The target is a Caenorhabditis protein annotated as containing a nuclear receptor ligand-binding domain (NR LBD), and the sequence here may be just one domain of it. The site is mostly helical, with hydrophobic side chains lying beside several acidic ones. The binder is a nanobody. None of its variants has been made or assayed, so every structure and binding effect is a prediction.

Target sequence: MDIAGPQPRNMLQNELAIVEHLLNLLIHRMILLDDLEAPQEVLDFFEECIIIAERIWIVGNEPLTRNGLDVLLNLYRAFFPRYDRLILIDVELMDILNNN

Starting nanobody: ELQLVESGGGLVQAGGSLTVSCAASGFLNFNKDWGWSRQAPGKERELVAGIDKDGDIGYADTVKGRFTISRDNAKNTLYLQMNSLKPEDTAMYYCARFARRSSWGGGLGYWGQGTQVTVSG

This is the structural model for those sequences.
Amino acid sequence: MDIAGPQPRNMLQNELAIVEHLLNLLIHRMILLDDLEAPQEVLDFFEECIIIAERIWIVGNEPLTRNGLDVLLNLYRAFFPRYDRLILIDVELMDILNNN
Amino acid sequence: ELQLVESGGGLVQAGGSLTVSCAASGFLNFNKDWGWSRQAPGKERELVAGIDKDGDIGYADTVKGRFTISRDNAKNTLYLQMNSLKPEDTAMYYCARFARRSSWGGGLGYWGQGTQVTVSG
């Protein structure tokens, strides 16, 4: 139960579900990379991405203020440049797992 | 898929003992950092015991001397033996695989759904 009482969520429920799914996926992939003894630099990169995604999820679950919106925008701007590299690593990981 | 399933929780009298278990599946390497955390109503989740890839073990001060963590790599199972239980130990107990080495104070990890331990006095 919310301390401040029931309030509508400030982010759409669908957006929060997508971010939550992304967060769970990143953690799953990081565990697999760690199990495979991936280089520390790769693990550090995934940790950065997970931290950003987690902060998006946390702020997105709060009542949205002007400051909260600014924080969300900055978090998405921080995450966006990392996306291409995440995809490249994930493709390589999936190729390793499926091929061998 | 990764799966952690805790079991063995229940109701126990103060001073009693209980062992909780965590069955892990889908992990590629069990020789990593694992631990038990607990969360009581209205409190933050607290790491109570951990075991690292080298077998080094750490405990929270609140459980040291009473709780024992162990790991069975053949069964992919993590255990927490809890002795001399107190009402303050009442919590949902979660096992975790830590994605990153941590100093036992928590870190990025994959968590199970938990098993309830209730200690009545």
């Amino acid at each position: 139960m919310d301390i401040a009482g029931p309030q509508p969520r400030n982010m759409l429920q669908n957006e929060l579900a997508i971010v939550e799914h992304l967060l769970n996926l990143l953690i799953h992939r990081m565990i697999l990379l760690d199990d495979l003894e991936a280089p520390q630099e790769v693990l550090d990169f995934f940790e950065e991405c997970i931290i950003i995604a987690e902060r998006i999820w946390i702020v997105g679950n709060e009542p949205l203020t002007r400051n909260g919106l600014d924080v969300l925008l900055n978090l998405y701007r921080a995450f966006f440049p990392r996306y291409d590299r995440l995809i490249l690593i994930d493709v390589e990981l999936m190729d390793i797992l499926n091929n061998n | 898929e990764l799966q952690l399933v805790e079991s063995g929780g229940g109701l126990v009298q103060a001073g009693g003992s209980l062992t909780v278990s965590c069955a892990a599946s889908g992990f590629l390497n069990f020789n990593k950092d694992w631990g038990w955390s607990r969360q009581a109503p209205g409190k933050e989740r607290e790491l109570v015991a951990g075991i690292d890839k080298d077998g080094d073990i750490g405990y929270a001060d609140t459980v040291k001397g009473r709780f024992t963590i162990s790991r069975d790599n053949a069964k992919n199972t993590l255990y927490l033996q809890m002795n001399s239980l107190k009402p303050e130990d009442t919590a949902m107990y979660y096992c975790a695989r830590f994605a990153r080495r941590s100093s036992w104070g928590g870190g990025l990890g994959y968590w199970g759904q938990g098993t309830q331990v209730t200690v009545s006095g």

Numbering is sequential along each chain and follows no antibody scheme. Each round mutates the reference, the best design so far, which is initially the starting nanobody.

Round 1 combines Asn29Pro in CDR1 with Tyr110Phe in CDR3, and ranks lower than the reference. Asn29 makes a backbone hydrogen bond to the target's Asp35, while Tyr110 only grazes target Ile27 and Ile31. The variant cannot be placed reliably. Proline lacks an amide hydrogen and restricts the backbone, so it may disrupt that bond, but the two mutations are not separated.

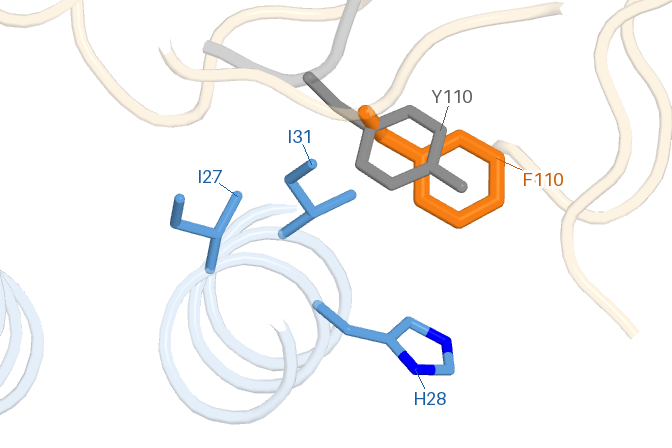
Tyr110Phe, with the old side chain in gray, the new one in orange and target Ile27, His28 and Ile31 in blue. Dashes in these pictures mark polar contacts in a single prediction; the text counts only contacts that most of the models share.

In round 2, Leu28Ile in CDR1 and Arg97Tyr in CDR3 are predicted to be strongly deleterious. In the reference, Leu28 lies against target Leu32, Asp35 and Leu36, and Arg97 rests on Ile31 while forming salt bridges with Asp34 and Asp35. No dependable pose emerges for the variant, but a neutral tyrosine could not reproduce those charge pairs.

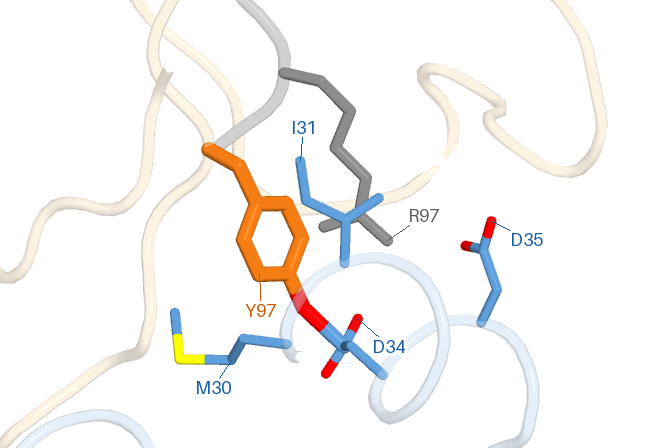
Arg97Tyr beside target Met30, Ile31, Asp34 and Asp35.

Round 3 pairs Arg97Tyr with Gly26Lys in CDR1 and comes out far behind in the prediction. Gly26 only brushes the target's Leu32, and the variant's placement is again uncertain. Two large losses sharing Arg97Tyr suggest that the arginine matters, although it is never mutated alone.

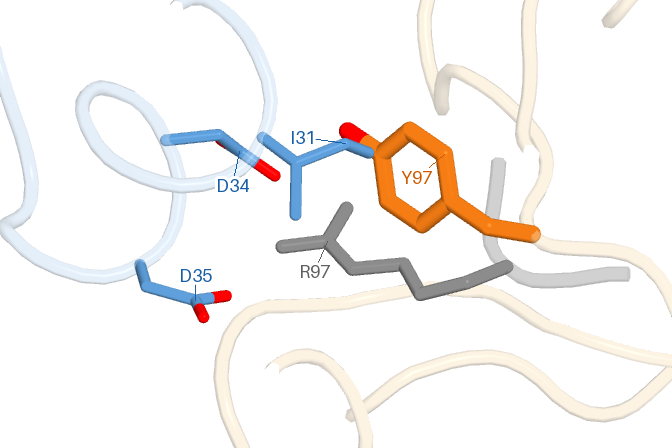
Arg97Tyr laid onto the reference pose, with target Ile31, Asp34 and Asp35.

Round 4 makes a single CDR3 mutation, Gly109Ala, which is predicted to be beneficial. Glycine and alanine both just skim the target's Ile27, so contacts at this position do not explain the gain. Perhaps the methyl group steadies a glycine-rich loop by limiting its backbone freedom. Ala109 is carried forward in the new reference.

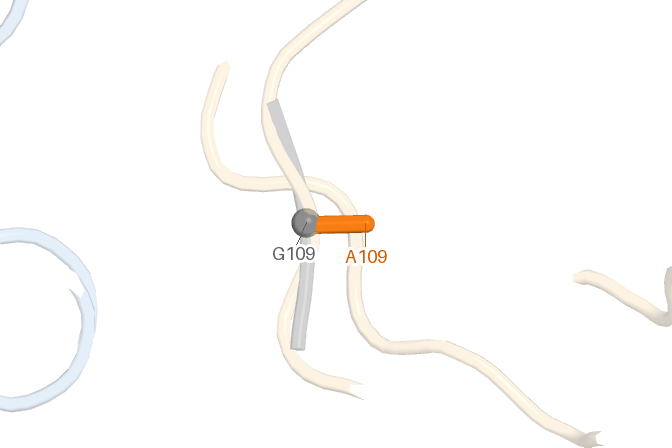
Gly109Ala, with no target residue near enough to be drawn.

Leu108His and Tyr110Asp, both in CDR3, make up round 5 and are predicted to weaken binding. In the current reference, Leu108 sits against target Glu47 and Ile50, and Tyr110 against Ile31. The new contacts cannot be modelled with confidence. Polar replacements probably cover the two isoleucines poorly, and aspartate also brings negative charge to an acidic site.

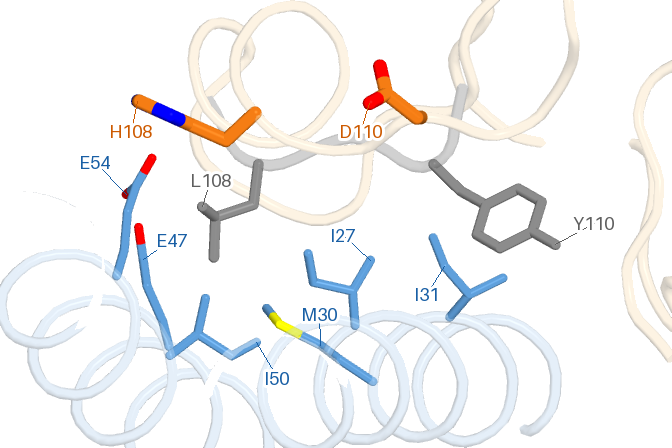
Leu108His and Tyr110Asp laid onto the reference pose, near target Ile31, Glu47 and Ile50.

Round 6 introduces Ala99Val and Leu108Tyr in CDR3, and the pair ranks higher. Ala99 touches the target's Met30, whereas valine reaches Ile31 and Asp34 as well. Tyr108 keeps the leucine's contacts with target Glu47 and Ile50 and adds Ile27 and Met30. Both larger side chains seem to cover more of the hydrophobic surface, so either could be responsible. Both enter the reference.

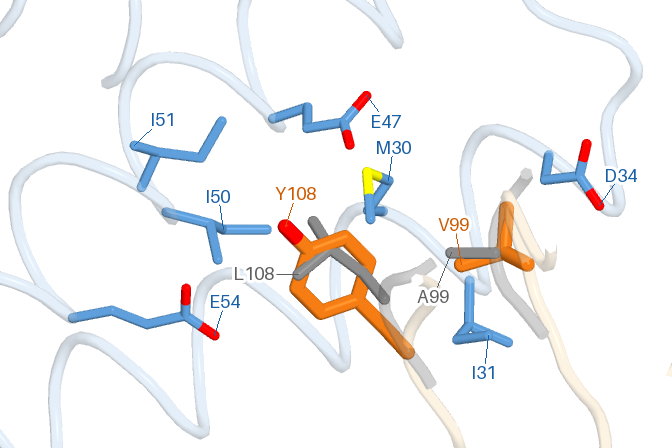
Leu108Tyr and Ala99Val among target Met30, Ile31, Asp34, Glu47 and Ile50.

With Leu28Tyr and Val99Arg, round 7 comes out behind in the prediction. Tyr28 keeps the backbone hydrogen bond to target Asp35 and touches Leu36. Arg99 gains a salt bridge to target Asp34 and a contact with Leu43, but leaves Ile31. Elsewhere, the binder's Arg101 and Ser102 gain polar contacts with Glu54 and Glu47 respectively, while its Leu2 loses Ile31 and its Arg100 loses Leu43 and the salt bridge to Asp44. The gains apparently do not pay for the losses.

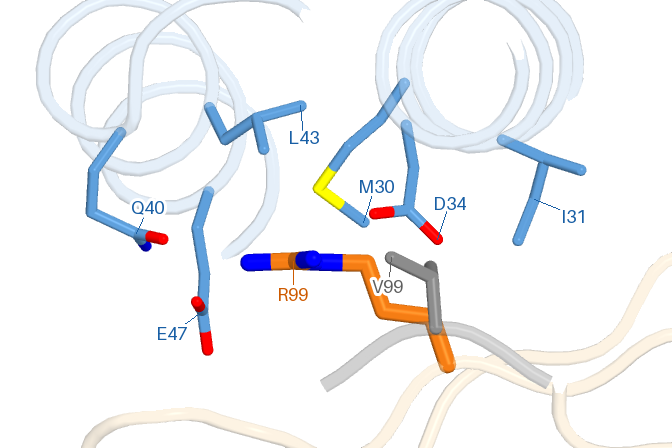
Val99Arg with target Met30, Ile31, Asp34 and Leu43.

Round 8 brings Arg100Gly and Tyr108Pro into CDR3, which together are predicted to strengthen binding. Arg100 hydrogen-bonds to target Gln40 and pairs with Asp44 and Glu47, and glycine gives all this up. Pro108 retains target Glu47 and Ile50 but not Ile27 or Met30. In exchange, the binder's Arg101 takes over the Asp44 salt bridge and makes a backbone hydrogen bond to Glu47, and its Leu28 replaces its Leu2 against target Leu32. A flexible glycine and a rigid proline may reshape the loop to position Arg101, though their shares are unknown. This variant becomes the reference.

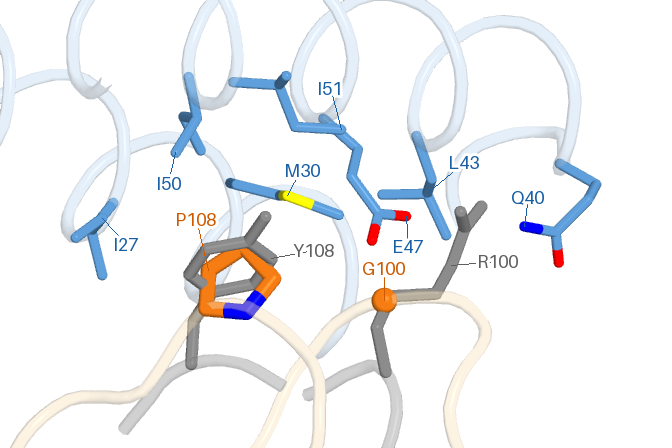
Tyr108Pro and Arg100Gly near target Met30, Gln40, Glu47 and Ile50.

Round 9 tries Val99Arg alone, and it ranks lower. The arginine keeps target Met30 but leaves Ile31 and Asp34, reaching instead to Gln40 and Leu43 and forming salt bridges with Asp44 and Glu47. The binder's Arg101 loses its bonds to those same acids. The two arginines appear to compete for partners, so the added charge buys little while the valine's packing is lost.

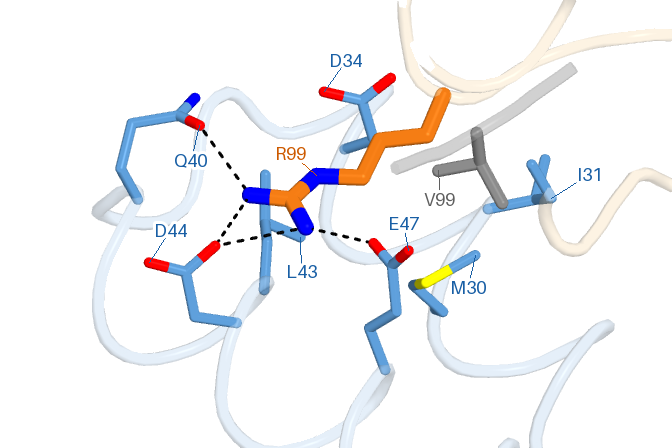
Val99Arg with target Met30, Ile31, Gln40, Asp44 and Glu47.

The CDR3 mutations of round 10, Gly107Tyr and Ala109Val, are predicted to weaken binding greatly. Gly107 hardly meets target Glu47, and tyrosine finds no lasting contact. Val109 reaches target Met30 and Ile31, but the binder's Pro108 comes away from Glu47 and Ile50, and its Arg101 loses the backbone bond to Glu47. Extra bulk on one or both sides of the proline probably displaces the loop.

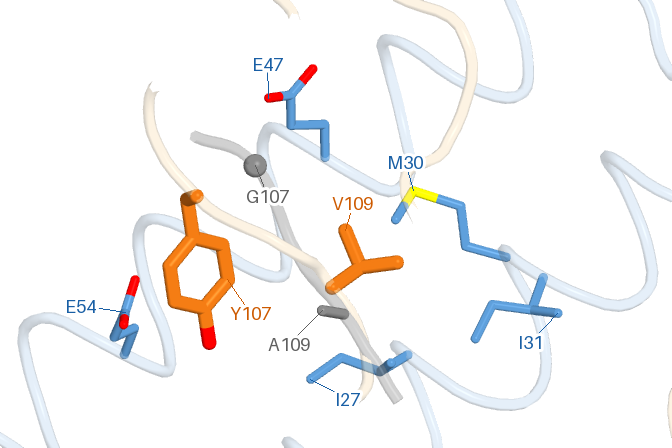
Ala109Val and Gly107Tyr near target Ile27, Met30, Ile31 and Glu47.

Round 11, Val99Ile with Arg101His in CDR3, ranks far lower. Ile99 keeps target Met30 and Ile31 and trades Asp34 for Ile27. His101 preserves the backbone bond to target Glu47 but, being shorter and mostly uncharged, loses the Gln40 contact and the Asp44 salt bridge. A backbone hydrogen bond regained between the binder's Asn29 and target Asp35 evidently does not compensate.

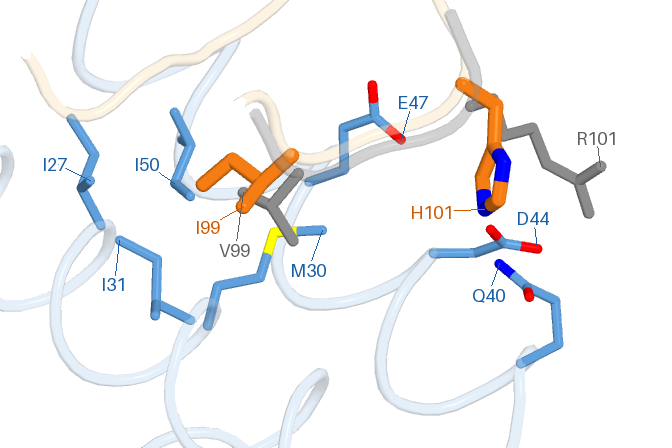
Val99Ile and Arg101His with target Ile27, Met30, Ile31, Gln40, Asp44 and Glu47.

Arg101Leu stands alone in round 12 and is predicted to be strongly deleterious. Leucine keeps the backbone bond to target Glu47 and leans on that residue, but the contacts with Gln40 and Asp44 disappear. Here the loss can be assigned to one position, and it suggests that the backbone bond is insufficient without arginine's reach and charge.

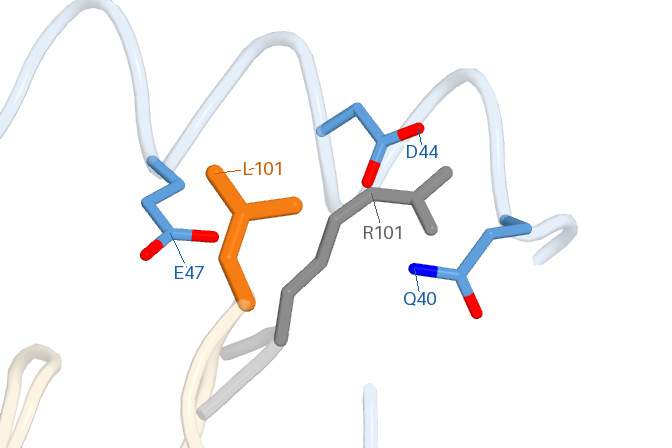
Arg101Leu beside target Gln40, Asp44 and Glu47.

Round 13 replaces two glycines, through Gly26Ser and Gly100Ala, and falls far behind in the prediction. Gly26 scarcely touches target Leu32, and Gly100 is equally marginal at Met30 and Glu47. With no trustworthy pose for the variant, contacts offer no explanation. One of these positions may need a backbone conformation that only glycine adopts easily, though position 100 holds arginine in earlier references.

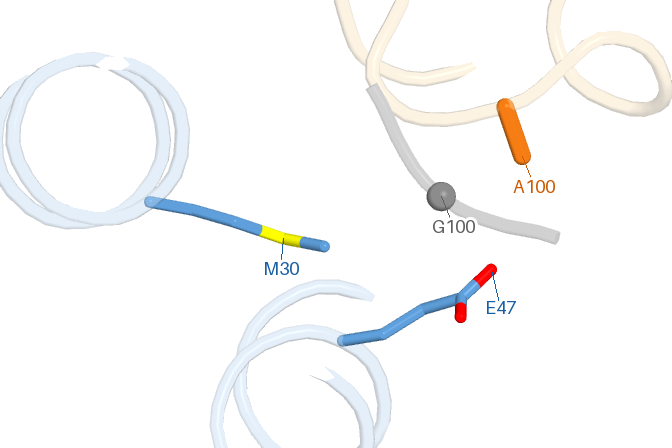
Gly100Ala with target Met30 and Glu47.

In round 14, Phe27Lys in CDR1 together with Arg101Ile ranks much lower. The mutations remove both an aromatic ring resting on target Ile31 and the charge that pairs with Asp44, and the variant has no well-defined placement. The result agrees with that for Arg101Leu, so the separate cost of losing Phe27 remains unknown.

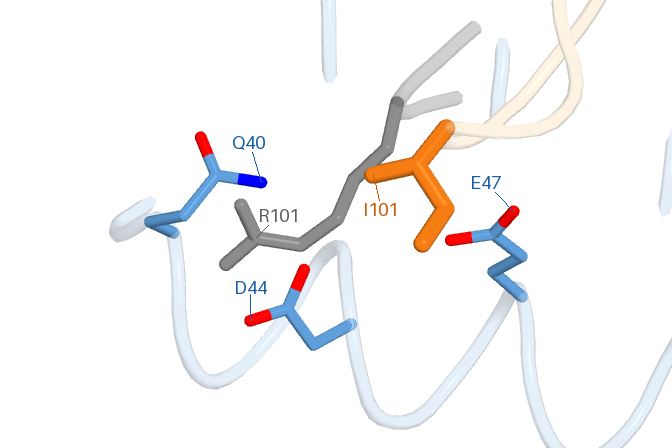
Arg101Ile beside target Gln40, Asp44 and Glu47.

Round 15 tests Pro108Glu, which is predicted to weaken binding sharply. Glutamate still touches target Ile50, but loses the proline's contact with Glu47 and brings its carboxylate close to the target's Glu54. Repulsion between like charges is the likely cause, perhaps compounded by a looser backbone.

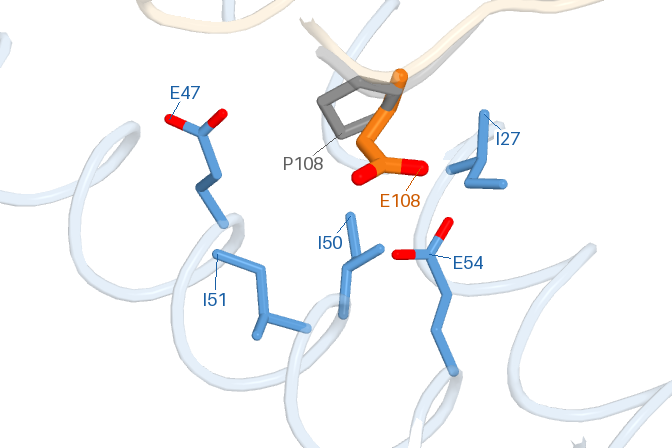
Pro108Glu among target Glu47, Ile50, Ile51 and Glu54.

Round 16 combines Val99Leu with Arg101Asp and is predicted to be deleterious. Leu99 holds target Met30 and Ile31 but drops Asp34. Asp101 keeps none of the arginine's bonds and merely grazes target Glu47, although the binder's Asn29 recovers its backbone bond to Asp35. Reversing a charge that faces acidic residues plausibly hurts, but the contacts do not explain why this loss is smaller than that for Arg101Leu.

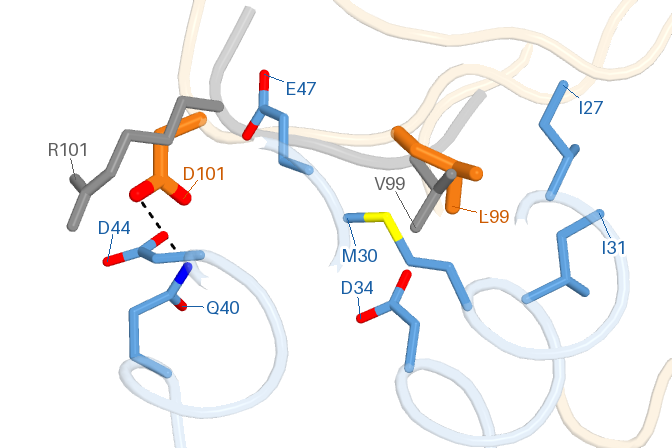
Val99Leu and Arg101Asp with target Met30, Ile31, Asp34, Asp44 and Glu47.

The best design overall is the reference from round 8, which differs from the start by Ala99Val, Arg100Gly, Leu108Pro and Gly109Ala. It ranks far higher than the starting nanobody, and its interface is predicted with moderate confidence.

Final nanobody: ELQLVESGGGLVQAGGSLTVSCAASGFLNFNKDWGWSRQAPGKERELVAGIDKDGDIGYADTVKGRFTISRDNAKNTLYLQMNSLKPEDTAMYYCARFVGRSSWGGGPAYWGQGTQVTVSG

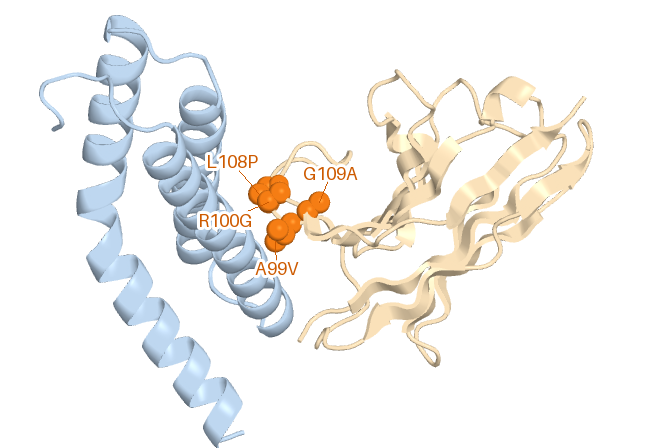
The whole final complex, with the target in pale blue, the binder in pale orange and the side chains that differ from the start as orange spheres.

The predictions favor a binder that covers the target's hydrophobic surface and places positive charges precisely at the neighbouring acids. The binder's Leu2, Phe27 and Tyr110 gather on target Ile31, and its Leu28 covers Leu32 and Leu36. Its Lys32 pairs with target Asp34 and Glu37, its Asn29 hydrogen-bonds to Glu37, its Arg97 pairs with Asp34 and Asp35, and its Arg101 pairs with Asp44. Of these, Arg101 has the most direct support.

Within CDR3, the favored combination is a compact hydrophobic valine at 99 against target Met30 and Ile31, glycine at 100, proline at 108 against target Glu47 and Ile50, and alanine at 109. The predictions argue against replacing Arg101, putting arginine at 99 or placing an acid at 108. Less certainly, because the evidence comes from paired mutations, they also argue against replacing Arg97 or adding bulk at 107 and 109.